# Editing a minibinder against 7,8-dihydroneopterin aldolase

The target is 7,8-dihydroneopterin aldolase from Blastochloris.

Target sequence: MSGHAGDRLFVTGLTLHAFHGCHAFEAKLGQRFVLDLVLELDLAAAAASDRLEDTASYDAIVEVARDAFCSRRFKLVEAAAGAVADALLAAFERLECVRVTVHKPNAPLEAVFADVGATLVRRRPQS

Starting binder sequence: SRRELRLLLIFLKQYVPEVLYGNGPGEIKFEPEEKPSMLKKAREVLQEFKRKVREEEEEEEEE

Predicted structure:
């Protein structure tokens, strides 16, 4: 049993321009998306050692998330969020769980709203 | 379709309002150096969708 219940790193408000969406004009014009990332991992070693190799650096987290989010176009933000989550789990072997929220505030909807989006949670399989 | 054009207009009003209203006081959504290219692209896409709707209506009238 780990002694790190609740330990997490986070990046909030990562703003990216990408071309996700079901409409042809979204694929052509792109739009602003905002990502919130919560990475669950044991931080006890980093907290004790003060060494960068004992945690995941924010620079690396952002680079992986940006590349995964922007490297291809998805119709659904759910799929884009999944790609980011899978890439983060693959890049950081100590990462136990990741929560990715994708905000699409400029979604082309016939409605008055502040925001729409999806939150996807991916957990490392036990084996 | 007319629905897709309507959705495009809603999108442009939110994201690139200058295409619809000229030099409006809208919120900055792009880095300054990206804005001229985005405006040109947005105008082209808007004209393309307007043309498609007109062609669809002309085809319906020929039936």
């Amino acid at each position: 049993m780990s002694g790190h219940a609740g330990d997490r790193l986070f990046v909030t408000g990562l703003t990216l321009h990408a071309f996700h969406g079901c409409h042809a004009f979204e694929a052509k014009l792109g739009q602003r998306f905002v990502l919130d990332l919560v990475l669950e991992l044991d931080l006890a070693a980093a907290a004790a050692s003060d060494r960068l190799e004992d945690t995941a650096s924010y620079d690396a987290i952002v680079e992986v998330a940006r590349d995964a989010f922007c490297s291809r176009r998805f119709k659904l933000v759910e799929a884009a969020a999944g790609a980011v989550a899978d890439a983060l789990l693959a890049a950081f072997e100590r990462l136990e769980c990741v929560r990715v929220t994708v905000h699409k505030p400029n979604a082309p909807l016939e409605a008055v709203f502040a925001d729409v989006g999806a939150t996807l949670v991916r957990r490392r399989p036990q084996s | 379709s007319r629905r897709e054009l309507r959705l495009l207009l809603i999108f442009l009003k939110q994201y690139v309002p200058e295409v619809l209203y000229g030099n409006g006081p809208g919120e900055i959504k792009f880095e300054p150096e990206e804005k001229p290219s985005m405006l040109k692209k947005a105008r082209e896409v808007l004209q393309e969708f307007k043309r498609k709707v007109r062609e669809e209506e002309e085809e319906e009238e020929e039936e």

All structures and binding outcomes here are computer predictions, and none has been measured in the lab.

Trial 1. The binder gets glycine in place of Arg3 and threonine in place of Phe11, both in its first helix, plus leucine in place of Phe30 in its loop. The starting design cannot be placed reliably on the target, so their original contacts are unknown. Together the edits are predicted to weaken binding. The placement stays uncertain, leaving no contacts to explain the result, and the starting design remains the baseline.

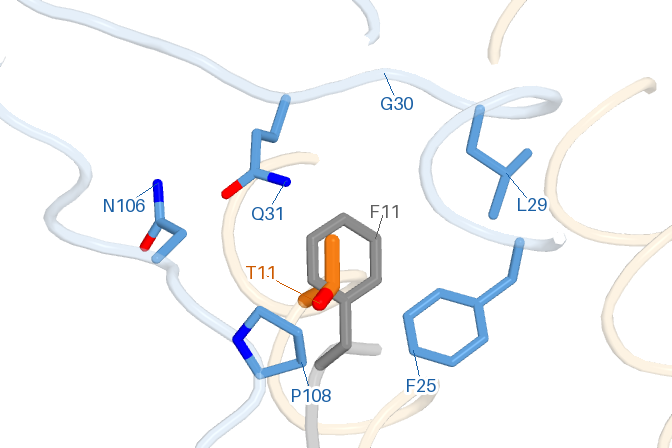
Threonine in place of binder Phe11, shown with target Phe25, Leu29, Gln31 and Pro108; the old side chain is gray, the new one orange and the target's residues blue. Dashes in these pictures mark polar contacts in a single prediction; the text goes by what most predictions agree on, which may be fewer bonds.

Trial 2. The edit is serine in place of Glu4, a first-helix residue with no known partner. Predicted affinity is about the same. The binder still has no dependable position, so this says little about what the site prefers, and the baseline stands.

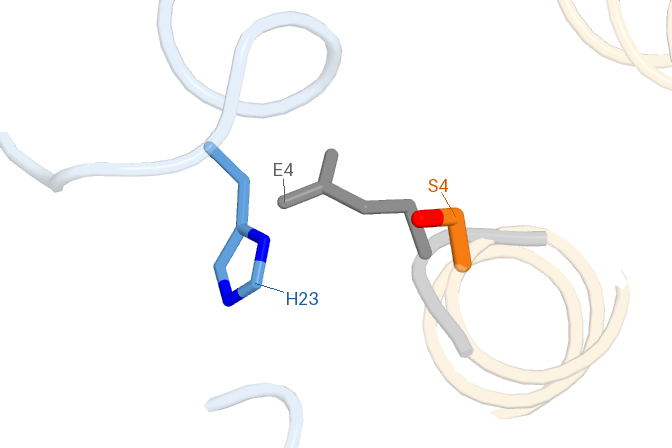
Serine in place of binder Glu4, shown with target His23.

Trial 3. The first helix takes arginine in place of Glu4, histidine in place of Leu12 and serine in place of Gln14, none of which has established contacts. The combination is predicted to be deleterious. With the binding mode still unresolved, no single edit can be blamed, and all are dropped.

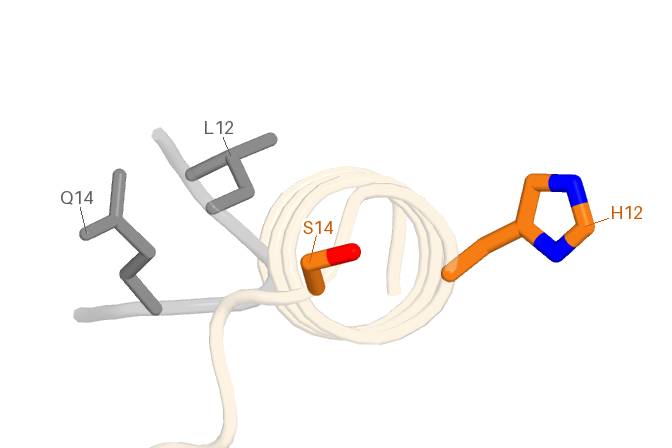
Serine in place of binder Gln14 and histidine in place of Leu12, with the old binder laid onto the new pose.

Trial 4. Next comes aspartate in place of Glu18, in the first helix, again with no contacts to go on. Predicted affinity rises sharply, and the binder now has a well-defined position. Asp18 forms a salt bridge with target Arg32, on a strand, and a hydrogen bond with target Asn106, in a loop. Aspartate keeps the negative charge but is one carbon shorter and less flexible, which may hold that charge at a better distance from the arginine. This design becomes the baseline.

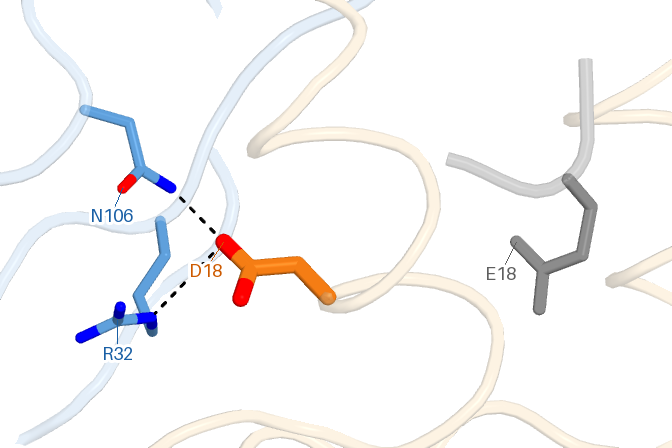
Aspartate in place of binder Glu18, shown with target Arg32 and Asn106, with the old binder laid onto the new pose.

Trial 5. The binder carries phenylalanine in place of Glu4, which in the baseline hydrogen-bonds to His23 in a target loop. This is predicted to weaken binding. The new ring rests against target His23 and Phe25, and binder Leu7 also reaches His23, but phenylalanine's side chain cannot make the hydrogen bond. The added nonpolar contact apparently does not repay that loss, so Glu4 stays.

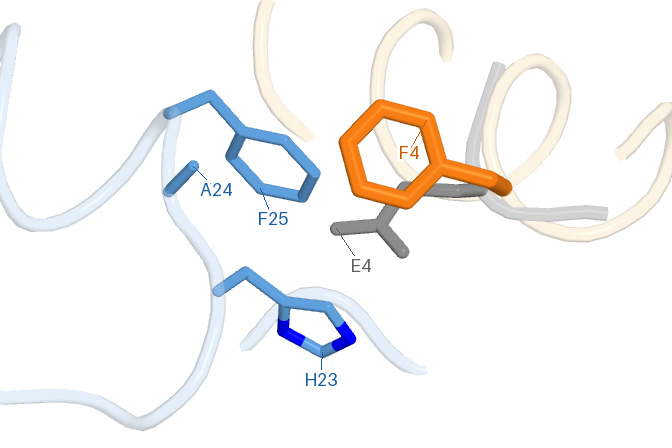
Phenylalanine in place of binder Glu4, shown with target His23, Ala24 and Phe25.

Trial 6. The edits are glycine in place of Gln14, which lies against target Asn106, and tyrosine in place of Phe30, which lies against target His17. The pair is predicted to strengthen binding. Tyr30 keeps the ring contact and adds a hydrogen bond to His17, while Gly14 only grazes Asn106. The backbone of binder Gly26 also switches its hydrogen bond from target Thr15 to Arg32. Tyrosine's hydroxyl is a plausible source of the gain, though neither edit is tested alone. Both enter the baseline.

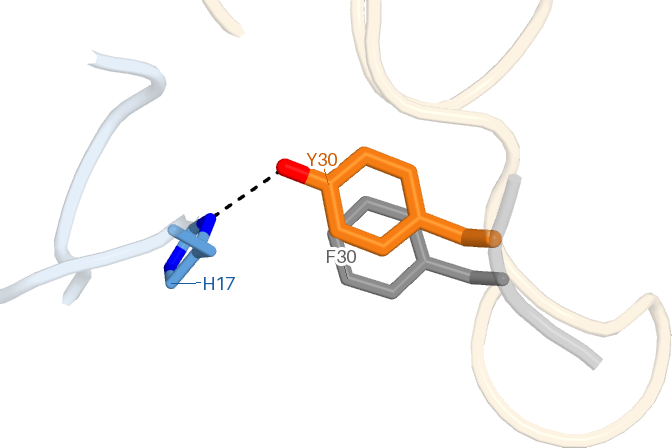
Tyrosine in place of binder Phe30, shown with target His17.

Trial 7. The loop takes serine in place of Asn23 and asparagine in place of Lys29, where neither old residue has a lasting target contact. The second helix takes threonine in place of Lys41, which leans on target Leu29. Predicted affinity rises. The loop positions remain free, Thr41 touches both Lys28 and Leu29 on a target helix, and binder Val45 loses contact with target Phe25. Removing a positive charge near target Lys28 may ease repulsion, but the credit cannot be divided. All three edits are carried forward.

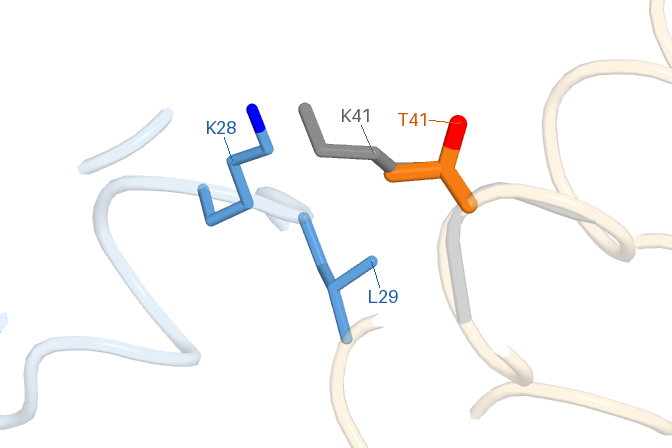
Threonine in place of binder Lys41, shown with target Lys28 and Leu29.

Trial 8. The edit is histidine in place of Gly26, the loop residue whose backbone hydrogen-bonds to target Arg32. It is predicted to be deleterious. His26 keeps that bond and adds contact with target Gly13 and Val34, so the contacts alone do not explain the decline. Glycine allows backbone angles that other residues adopt poorly, and the loop may depend on that freedom. The baseline keeps Gly26.

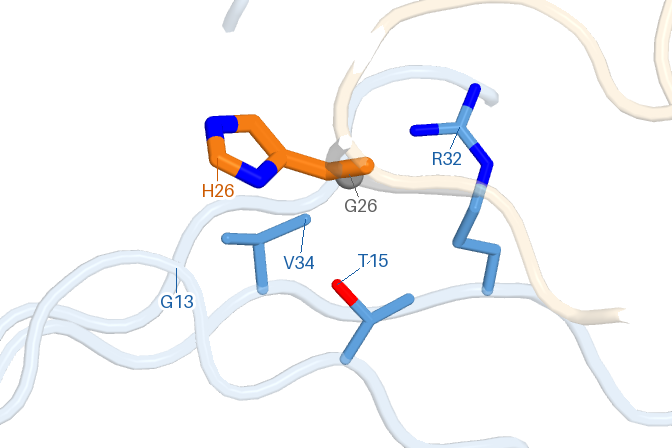
Histidine in place of binder Gly26, shown with target Gly13, Thr15, Arg32 and Val34.

Trial 9. Histidine in place of Gly26 now comes with alanine in place of Glu27 and aspartate in place of Glu62. In the baseline, Gly26 bonds to target Arg32, Glu27 brushes target Thr15 and Arg32, and Glu62, in the second helix, is free. Predicted affinity falls. His26 meets Gly13 and Val34, but its backbone bond moves to Thr15. Ala27 and Asp62 have no stable partner, and binder Asp18 no longer lies snugly against Arg32. A looser hold on that arginine may contribute, and the set is discarded.

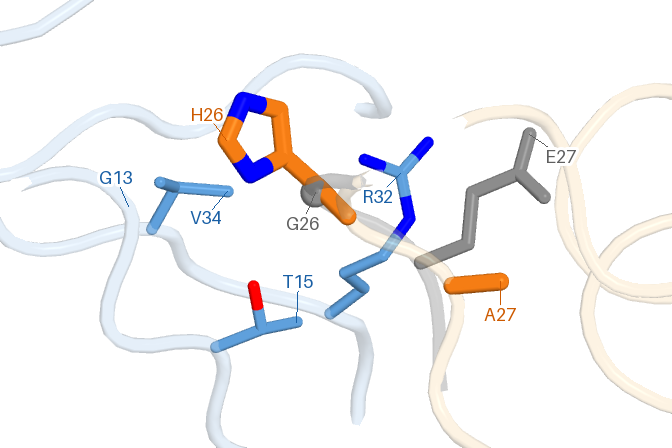
Histidine in place of binder Gly26 and alanine in place of Glu27, shown with target Gly13, Thr15, Arg32 and Val34.

Trial 10. The first helix gets alanine in place of Pro17, which makes no persistent contact with the target. The swap is predicted to weaken binding. Ala17 is equally detached, but binder Phe11 gains contact with target Glu26 while binder Ala42 loses target Leu29. Proline's rigid ring may shape the helix just before Asp18, influencing the interface indirectly. It is retained.

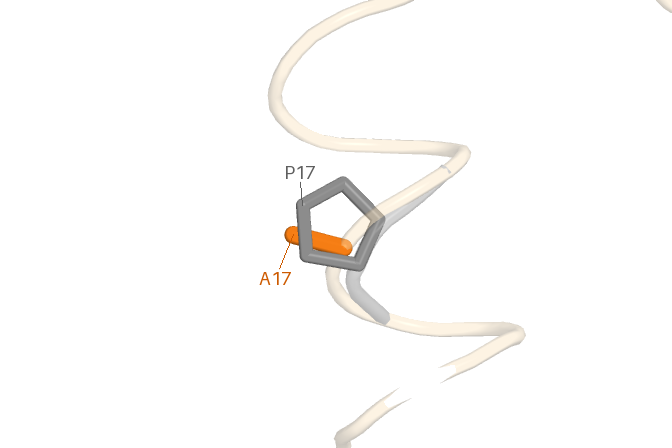
Alanine in place of binder Pro17.

Trial 11. This trial pairs histidine in place of Gly26, the backbone partner of target Arg32, with glycine in place of Glu60, a second-helix residue with no regular contact. The predicted effect is deleterious. His26 touches Gly13 and Val34 and keeps the Arg32 bond, binder Ser23 adds its own backbone bond to Arg32, and Gly60 stays unengaged. The histidine could account for the decline, though glycine also tends to destabilize helices. Neither edit is kept.

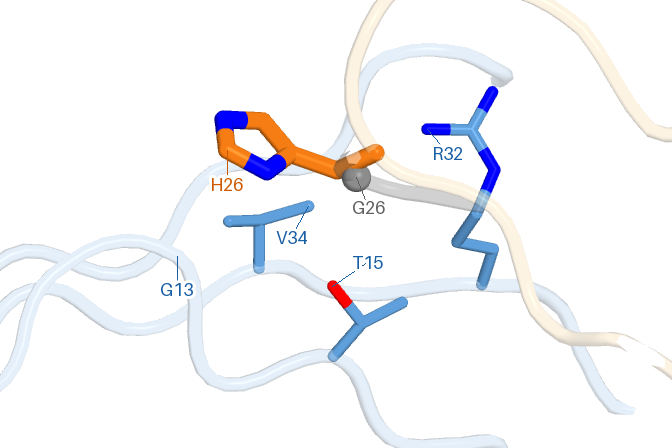
Histidine in place of binder Gly26, shown with target Gly13, Thr15, Arg32 and Val34.

Trial 12. Alanine in place of Glu58, a second-helix residue that does not engage the target, accompanies histidine in place of Gly26, the residue bonded to target Arg32. Predicted affinity drops. His26 touches only Val34 and loses the backbone bond, while Ala58 finds no partner. Since histidine also fares poorly with that bond intact, a strained loop may be the common cause. The baseline is unchanged.

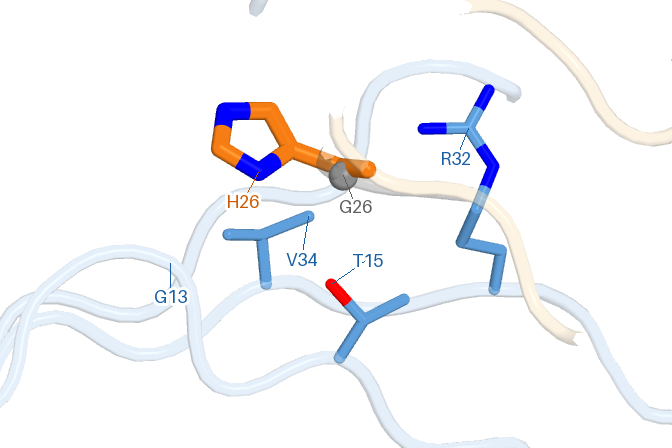
Histidine in place of binder Gly26, shown with target Gly13, Thr15, Arg32 and Val34.

Trial 13. The edits are histidine in place of Gly26, glutamate in place of Gln47 in the second helix, and glutamine in place of Glu63 at the chain's end. Only Gly26 has a steady partner, target Arg32. The trio is predicted to weaken binding. His26 preserves that bond and reaches Gly13 and Val34, the other positions stay free, and binder Asp18 loses its close packing with Arg32. The histidine is again the likeliest cause, and the edits are dropped.

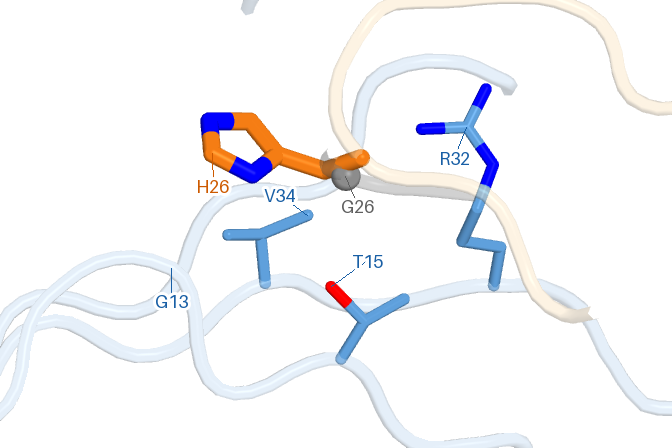
Histidine in place of binder Gly26, shown with target Gly13, Thr15, Arg32 and Val34.

Trial 14. The second helix carries glutamate in place of Lys40, which has no lasting contact with the target. Predicted affinity falls. Glu40 makes none either, yet the hydrogen bond between binder Glu4 and target His23 disappears. Reversing the charge might shift how the binder sits, but the contacts do not show how. Lys40 stays.

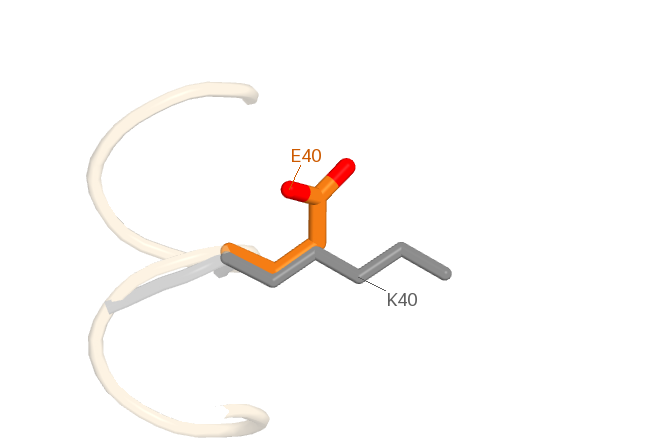
Glutamate in place of binder Lys40.

Trial 15. Alanine in place of Glu27 is tested alone, at the loop position that lightly touches target Thr15 and Arg32. The edit is predicted to be deleterious. Ala27 only skims Thr15, and neighboring Gly26 loses its backbone bond to Arg32. The glutamate's negative charge may help hold the loop near the arginine even without a salt bridge, and it remains in the baseline.

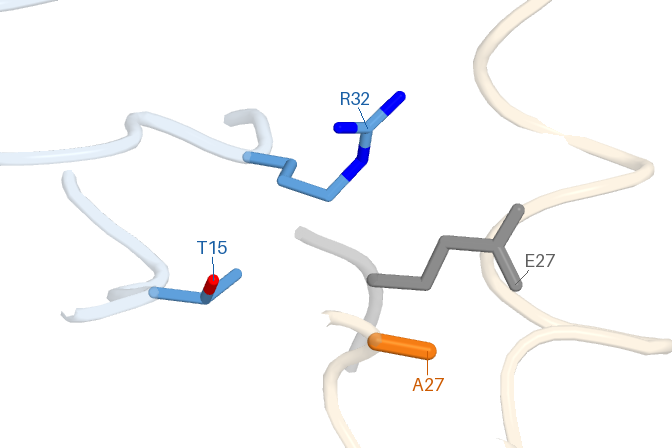
Alanine in place of binder Glu27, shown with target Thr15 and Arg32.

Trial 16. The binder takes tyrosine in place of Leu7, which nestles against target Phe25, Pro108, Leu109 and Glu110, and threonine in place of Val45, which rests on target Lys28 and Leu29. These edits are predicted to weaken binding. Tyr7 keeps Phe25 and Glu110 and reaches His23, but cedes Pro108 and Leu109 to binder Ile10. Thr45 only grazes Phe25, Lys28 and Leu29. Binder Asp18 regains a hydrogen bond to target Asn106, while binder Phe11 loses its backbone bond there. Both sites probably suit aliphatic side chains better, though the effects cannot be separated. Neither edit is adopted.

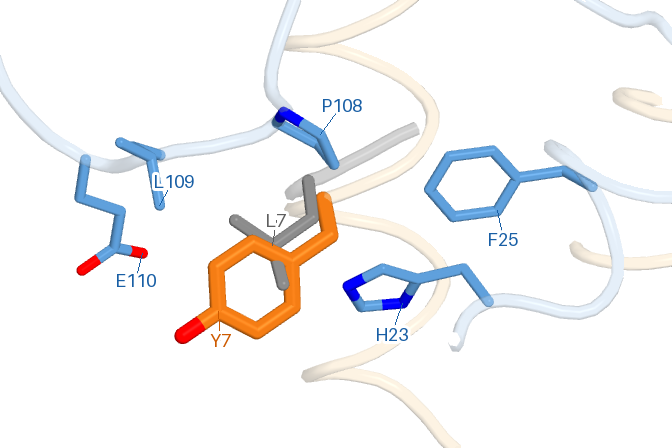
Tyrosine in place of binder Leu7, shown with target His23, Phe25, Pro108, Leu109 and Glu110.

Trial 17. The edits are proline in place of Gly22, in the loop, and aspartate in place of Glu62, in the second helix. Neither old residue consistently touches the target. Predicted affinity declines. The new residues are also unengaged, and binder Val45 picks up target Phe25, so the contacts offer no explanation. Proline may restrict the loop too much, but it is not tested alone. The baseline holds.

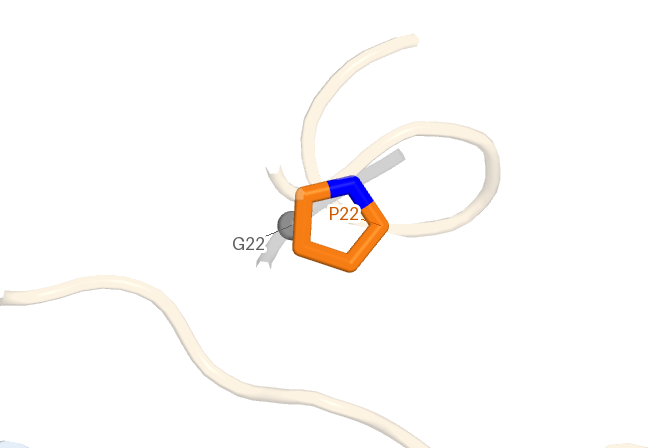
Proline in place of binder Gly22.

The best design is the one from trial 7, carrying Gly14, Asp18, Ser23, Asn29, Tyr30 and Thr41. It is predicted to bind far more strongly than the start, through a confidently modelled interface.

Final binder sequence: SRRELRLLLIFLKGYVPDVLYGSGPGEINYEPEEKPSMLKTAREVLQEFKRKVREEEEEEEEE

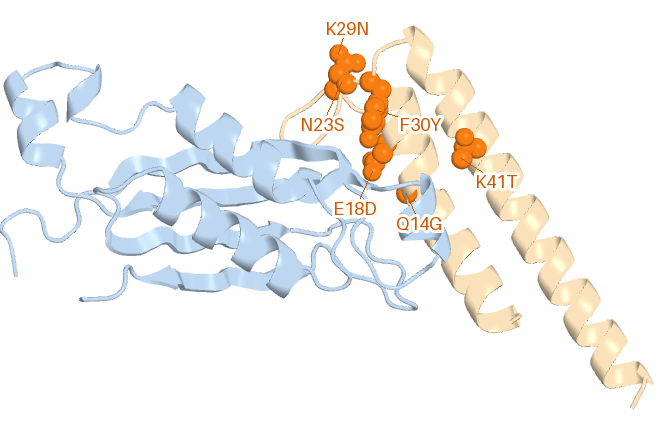
The final complex, with the target pale blue, the binder pale orange and the side chains that differ from the start as orange spheres.

The predictions favor a nonpolar core bordered by polar contacts. Binder Leu7, Leu8, Phe11 and Phe49 gather around target Phe25, with Leu7 and Phe11 also reaching Pro108. Binder Phe11, Tyr15, Thr41, Ala42 and Val45 cover target Leu29, and Ile28 lies across target Thr15, Leu16, His17 and Arg32. Most of these positions are not varied alone, so their roles rest on the modelled structure.

The clearest predicted preference is for a short acidic side chain at binder position 18, facing target Arg32. Gly26 and Glu27 appear to support the same site. Elsewhere, the favored design offers target His17 a ring that can hydrogen-bond, Tyr30, and target His23 a polar partner, Glu4. Binder Arg3 and Arg6 form salt bridges with target Glu110.

The predictions argue against phenylalanine at binder position 4, histidine at 26 and alanine at 27, and against pairing tyrosine at 7 with threonine at 45. They also favor keeping Pro17 and Lys40, although neither steadily touches the target. Extra contacts are not enough here: histidine at 26 reaches more of the target, yet predicted affinity falls in every design that carries it.